# Side-chain substitutions in a minibinder against an HMA domain-containing protein

The starting design was a minibinder of 90 residues, folded into three helices and set against a mostly helical site on an HMA domain-containing protein from Flavobacteriales. The structures and binding effects described here, however plausible, were computed and not measured.

Target sequence: MKRSIKIQNLKCGGCANTIIIQLSKLDGISEVTVNNETDEVSLNYNSEIEFESAKKKLSVLGYPMIGETNSLPKKAKSFVSCAVGRMSK

Starting design: SMRELRRLERAFLRVLHRALRRLMAIDERSPDALRVLRNILVDIRSDINRLLYELHQIGDEGNPRYRRFMSILEDARAEATELIREVDAQ

Computed backbone of the complex, before any changes:
Amino acid sequence: MKRSIKIQNLKCGGCANTIIIQLSKLDGISEVTVNNETDEVSLNYNSEIEFESAKKKLSVLGYPMIGETNSLPKKAKSFVSCAVGRMSK
Amino acid sequence: SMRELRRLERAFLRVLHRALRRLMAIDERSPDALRVLRNILVDIRSDINRLLYELHQIGDEGNPRYRRFMSILEDARAEATELIREVDAQ
């Protein structure tokens, strides 16, 4: 099954790398891509349980869905995650 | 030297991973959440300043990898500083 999610705090290619790496580690999640122009994360998932885990992981990493609370702790998480991703390139 | 540059890059990754673990542990419902966040951000900035000092001692401006890492550290320092300001404005 495939789905796309609009997220907040997507700033740079480094953020994309972090999201791809971290979501790809989740069971039943594959083919993770990030579109920096549309702020969308696309993925394949095996069940709705695994999709909910992916959404929760995005929020925990600091990339909450459009419409979810975007607190200062979440912004800080996205900052650090982006920096980690930039170090990978 | 390239060996010293790689050492500093690994050190920054350790700073970032530790920071992420600390950020992940924040309970946003806690009345202490912003104080804890601020402490984490100050520690990141302090570590970045130390890394910038050490990186400057290498002084390899002709090396694109050196310049890229310098830019990453400077950008991260600016972002940490802005987030601290936002915390203090709460």

Helix 1 of the binder lay along a nonpolar strip formed by target Val80, Ala83, Val84 and Met87. Helix 2 covered target Leu72 and Pro73 and met target Phe79, which helix 3 also surrounded. Helix 3 added salt bridges to target Lys11, Lys75 and Arg86, while binder Glu28, in the loop after helix 1, made polar contacts with target Ser71 and Lys74.

Each variant carried one substitution and was compared with the incumbent, the best design up to that point.

## 1. Leucine 16 to threonine

Binder Leu16, in helix 1, rested against target Val80, Ala83 and Val84. With the smaller, more polar threonine there, the variant was predicted to bind about as well as the starting design, which remained the incumbent.

Thr16 still reached both target valines, and binder Phe12 took over the contact with target Ala83. That compensation may explain why the lost bulk mattered little.

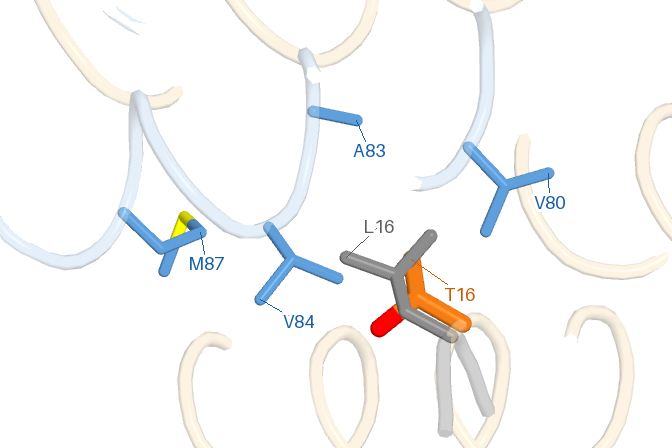
Leucine 16 to threonine, with the old side chain in gray, the new one in orange, and target Val80, Ala83, Val84 and Met87 in blue. Throughout, dashed lines are the polar contacts of just the one model drawn; some don't hold up in repeat predictions, and the text doesn't count them.

## 2. Alanine 76 to lysine

In helix 3, binder Ala76 touched the ring of target Phe79. Replacing it with lysine left predicted binding essentially unchanged, and the substitution was not kept.

The lysine contacted target Phe79 and Ala83 but brought its positive charge near target Arg86. Binder Glu79 also lost its salt bridge to target Lys11, and binder Leu83 its contact with target Ala76. The gains and losses may have offset each other.

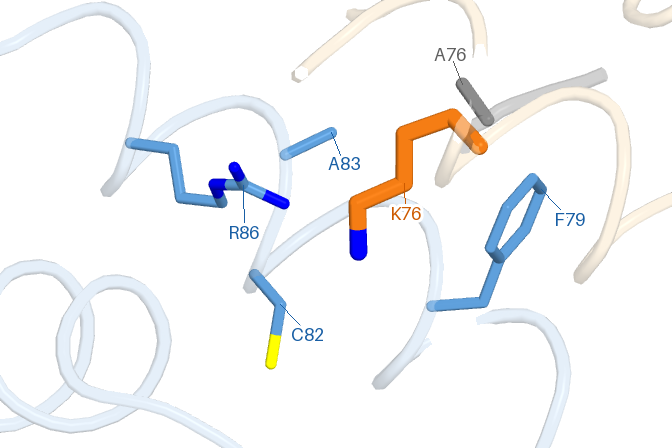
Alanine 76 to lysine, shown with target Phe79, Cys82, Ala83 and Arg86.

## 3. Leucine 13 to histidine

Binder Leu13, a helix 1 neighbor of target Met87, was changed to histidine. This variant was expected to be neither a stronger nor a weaker binder, so the incumbent stood.

His13 made no lasting contact with the target. Several other binder residues also touched target Met87, which probably made this leucine dispensable.

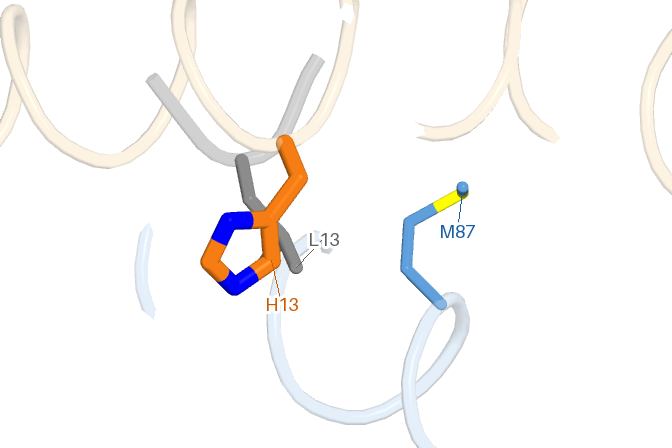
Leucine 13 to histidine, beside target Met87.

## 4. Arginine 68 to glutamate

Binder Arg68, in helix 3, hydrogen-bonded to the backbone of target Arg86 and Lys89. Glutamate reversed its charge. The variant was predicted to bind much like the incumbent and was set aside.

Glu68 only grazed target Arg86. A carboxylate cannot donate hydrogen bonds as arginine does, so the result suggested that those bonds contributed little.

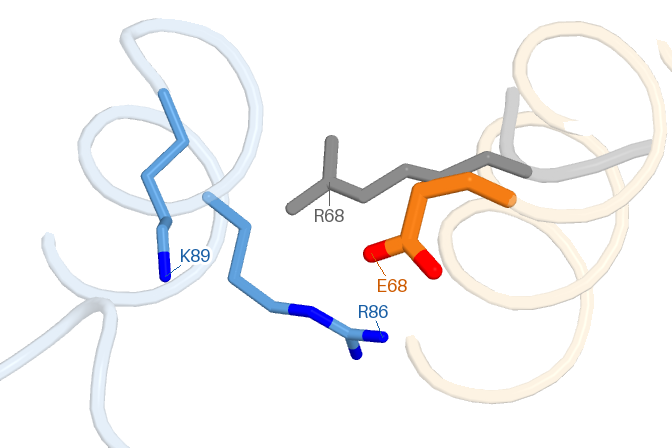
Arginine 68 to glutamate, with target Arg86 and Lys89.

## 5. Arginine 68 to glutamine

The same binder arginine, with its bonds to the backbone of target Arg86 and Lys89, was next replaced by neutral glutamine. Predicted binding stayed about level, and arginine was retained.

Gln68 formed no persistent contact with the target. Water competes well for exposed hydrogen bonds, which may be why these could be given up so cheaply.

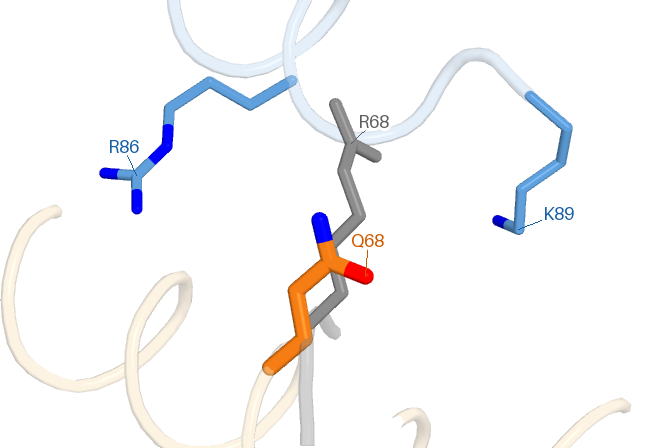
Arginine 68 to glutamine, with target Arg86 and Lys89.

## 6. Alanine 76 to threonine

Binder Ala76, whose methyl group met target Phe79, was enlarged to the branched threonine. The variant was expected to be a comparable binder and did not displace the incumbent.

Thr76 kept the contact with target Phe79, and binder Leu83 gained one with target Lys75. Together with the lysine result, this suggested that the position had room for larger side chains but drew no clear benefit from either of those tried.

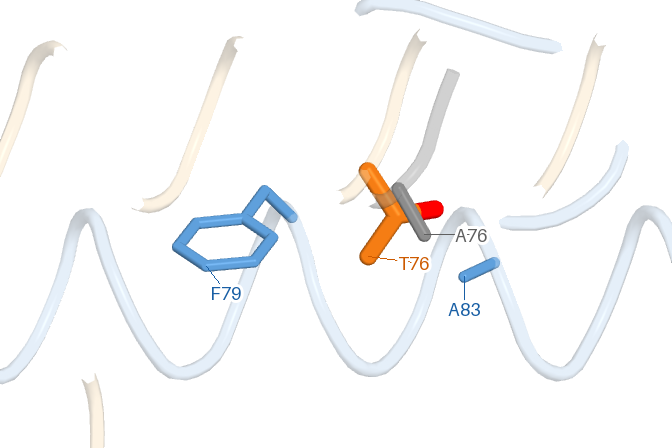
Alanine 76 to threonine, near target Phe79 and Ala83.

## 7. Leucine 23 to phenylalanine

Binder Leu23, late in helix 1, sat against target Ala76, Lys77 and Val80. With phenylalanine in its place, the variant was predicted to bind better. It became the incumbent, and Phe23 was carried forward.

The ring touched the same target residues, while binder Asp75 came into closer contact with target Arg86. A broad aromatic face probably covered the two small nonpolar side chains and the lysine's hydrocarbon stem more fully than leucine had. A fit can improve even when the partners stay the same.

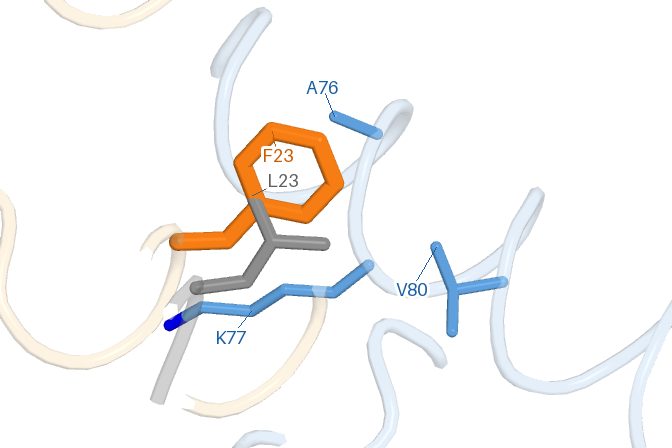
Leucine 23 to phenylalanine, with target Ala76, Lys77 and Val80.

## 8. Glutamate 79 to tryptophan

Binder Glu79, in helix 3, formed a salt bridge with target Lys11 and leaned on target Phe79. Changing it to tryptophan gave what was expected to be a much weaker binder, and the incumbent was kept.

Trp79 touched both target residues but could not form the salt bridge. Binder Leu41 and Ile44 lost contact with target Phe79, and binder Asp75 no longer fitted closely against target Arg86. Variant 2 had lost the same salt bridge without a net penalty, so the likelier cause was the bulky indole disturbing the surrounding interface.

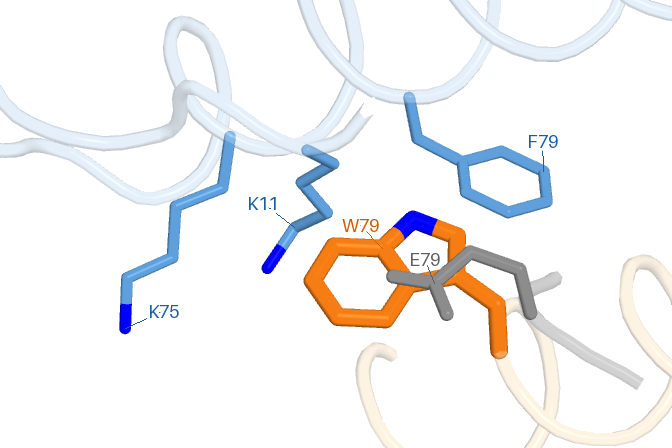
Glutamate 79 to tryptophan, among target Lys11, Lys75 and Phe79.

## 9. Arginine 68 to aspartate

In the incumbent, binder Arg68 hydrogen-bonded to the backbone of target Arg86. A variant with the short, acidic aspartate there was predicted to bind no better and no worse, and it was not adopted.

Asp68 had no regular partner on the target. With glutamate, glutamine and aspartate all tolerated, neither the charge nor the reach of the arginine appeared important.

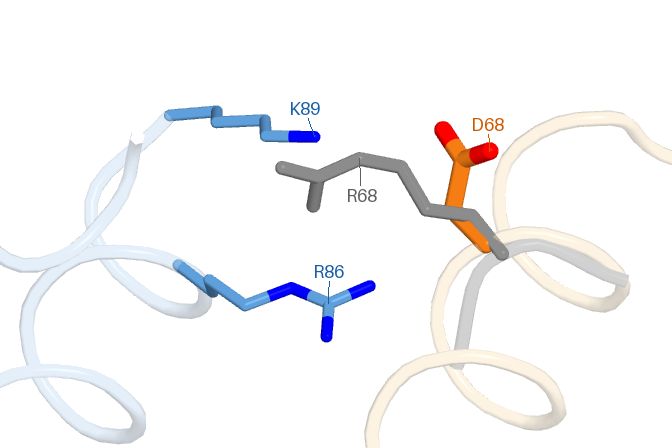
Arginine 68 to aspartate, with target Arg86 and Lys89.

## 10. Glutamine 90 to phenylalanine

Gln90, the binder's last residue, lay just beyond helix 3 and touched target Leu72. Substituting phenylalanine made no appreciable difference to predicted binding, so glutamine stayed.

Phe90 met the same target leucine. A nonpolar ring suits such a partner, but chain ends tend to be mobile, which may have limited the value of the contact.

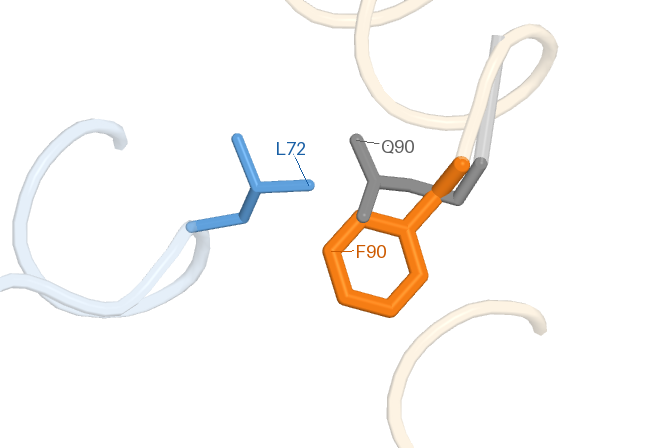
Glutamine 90 to phenylalanine, beside target Leu72.

## 11. Serine 30 to alanine

Binder Ser30, in the loop between helices 1 and 2, had no sustained contact with the target. The alanine variant was expected to be about as strong a binder as the incumbent, which held its place.

Ala30 likewise stayed clear of the target. Removing a hydroxyl this far from the interface presumably changed little that mattered to the complex.

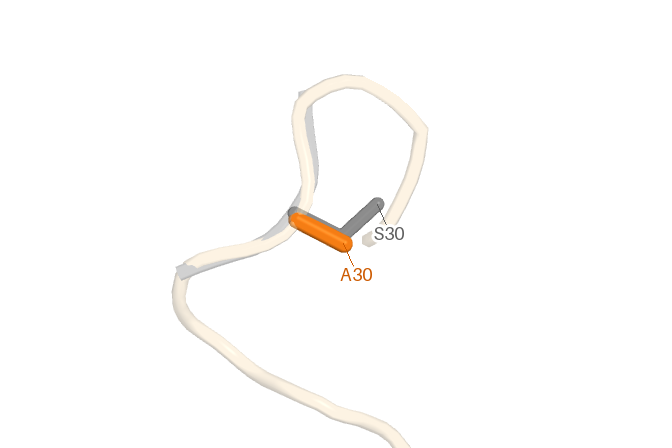
Serine 30 to alanine, with no target residue near enough to be drawn.

## 12. Leucine 37 to glutamine

Binder Leu37, in helix 2, covered target Leu72 and Pro73. It was exchanged for glutamine, which is similar in size but polar. The variant was predicted to bind far more weakly and was discarded.

Gln37 still touched both target residues, but nearby contacts disappeared: binder Phe23 with target Lys77, binder Leu34 with target Leu72, and the hydrogen bond from binder Glu28 to target Ser71. An amide pressed against nonpolar side chains sheds water without finding good replacement partners, and this probably unsettled that end of the interface.

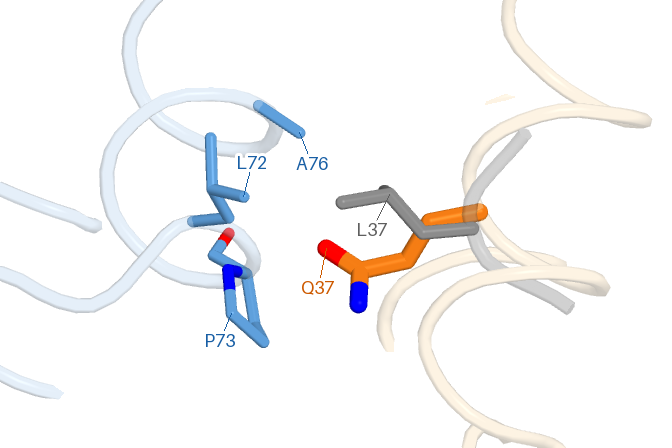
Leucine 37 to glutamine, with target Leu72, Pro73 and Ala76.

## 13. Glutamate 9 to phenylalanine

Early in helix 1, binder Glu9 lay against target Met87. When it became phenylalanine, the design was predicted to bind about as tightly as before, leaving the incumbent in place.

Phe9 kept that contact, while binder His17 lost touch with target Val84. Aromatic rings often pair well with methionine, so any local gain may have been small or cancelled by the loss.

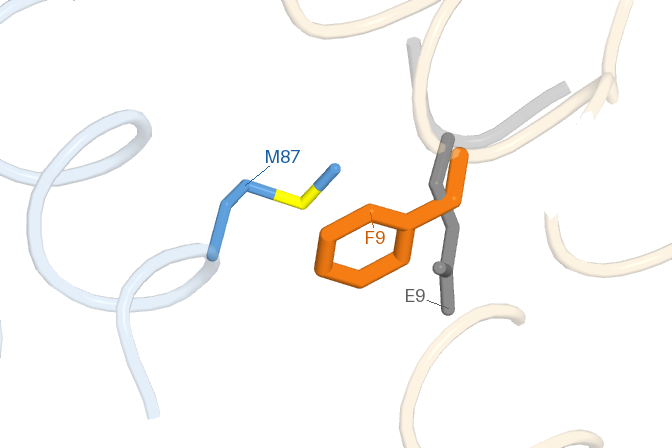
Glutamate 9 to phenylalanine, beside target Met87.

## 14. Leucine 20 to methionine

Binder Leu20, in helix 1, had touched target Val80 in the starting design but met target Lys77 in the incumbent. With methionine at this position, the variant was predicted to bind more tightly. It became the incumbent, carrying both Met20 and Phe23.

Met20 reached target Lys77 and Val80 together. Its longer, unbranched and more flexible side chain probably let it span the two, filling out the patch that binder Phe23 also occupied.

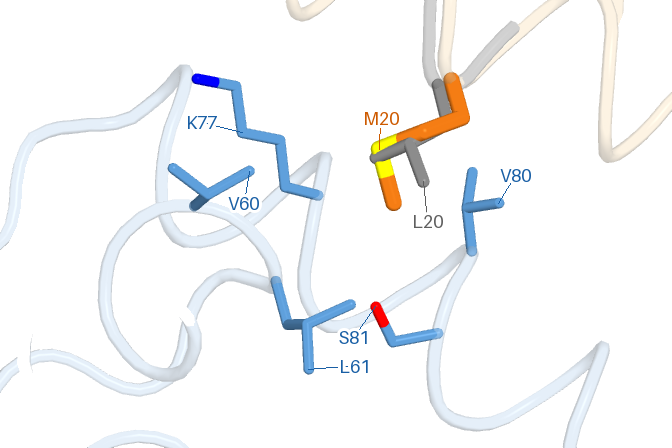
Leucine 20 to methionine, with target Val60, Leu61, Lys77, Val80 and Ser81.

## 15. Leucine 34 to tyrosine

Binder Leu34, in helix 2, rested on target Leu72 and was replaced by tyrosine. The variant was expected to be a binder of similar strength, and leucine was retained.

Tyr34 touched the same target residue and found no further partner. Either side chain apparently supplied enough nonpolar surface here.

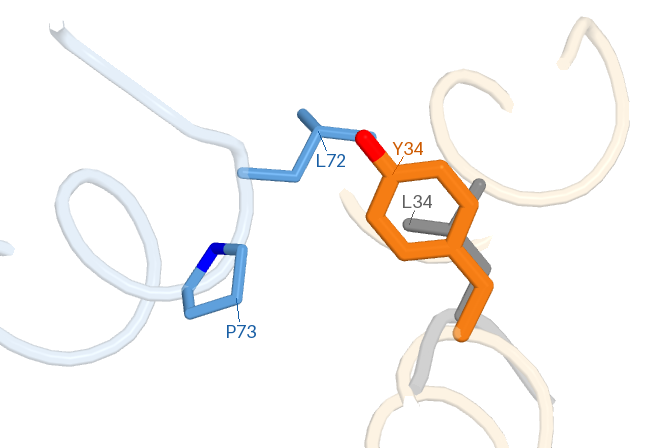
Leucine 34 to tyrosine, near target Leu72 and Pro73.

## 16. Histidine 17 to phenylalanine

Binder His17, in helix 1, only brushed target Val84 in the incumbent. Exchanging it for phenylalanine left predicted binding much the same, and the incumbent was unchanged.

Phe17 made fuller contact with target Val84. The contacts alone did not explain why this brought no benefit.

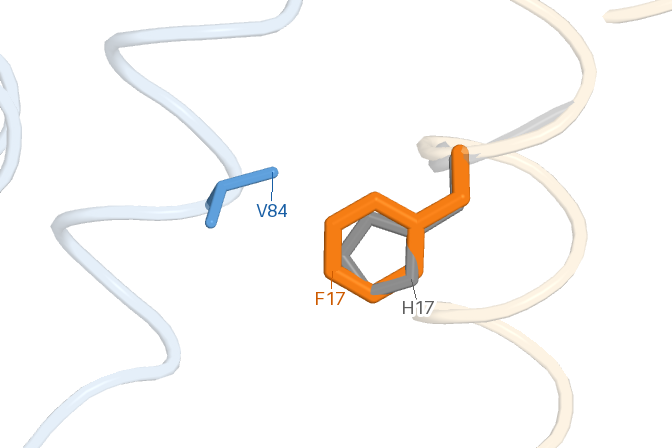
Histidine 17 to phenylalanine, beside target Val84.

## The best design overall

The best design was variant 14, which combined leucine 23 to phenylalanine with leucine 20 to methionine. It was predicted to bind far better than the starting design, and its interface was modelled with confidence.

Final design: SMRELRRLERAFLRVLHRAMRRFMAIDERSPDALRVLRNILVDIRSDINRLLYELHQIGDEGNPRYRRFMSILEDARAEATELIREVDAQ

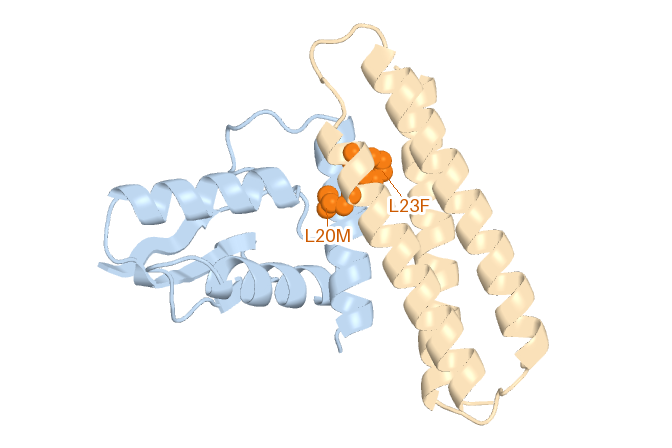
The whole final complex, with the target in pale blue, the binder in pale orange, and the substituted binder side chains Met20 and Phe23 as orange spheres.

## What this target wants from a binder

The predictions favored well-fitted nonpolar side chains over target Ala76, Lys77 and Val80, with an aromatic ring at binder position 23 and a flexible methionine at position 20. They also favored keeping binder position 37 hydrophobic, against target Leu72 and Pro73. Target Phe79 was enclosed by small and medium side chains, namely binder Ile44, Ala76, Glu79, Ala80 and Leu83. Binder Asp75 and Glu86 kept salt bridges to target Arg86 and Lys75 respectively, although no variant tested their worth.

Binder positions 9, 13, 16, 17, 30, 34, 68, 76 and 90 tolerated the substitutions tried, and adding an aromatic ring at 9, 17, 34 or 90 brought no predicted gain. The predictions argued most strongly against a polar amide at binder position 37 and a bulky tryptophan at position 79, each of which kept touching the target while neighboring contacts were lost.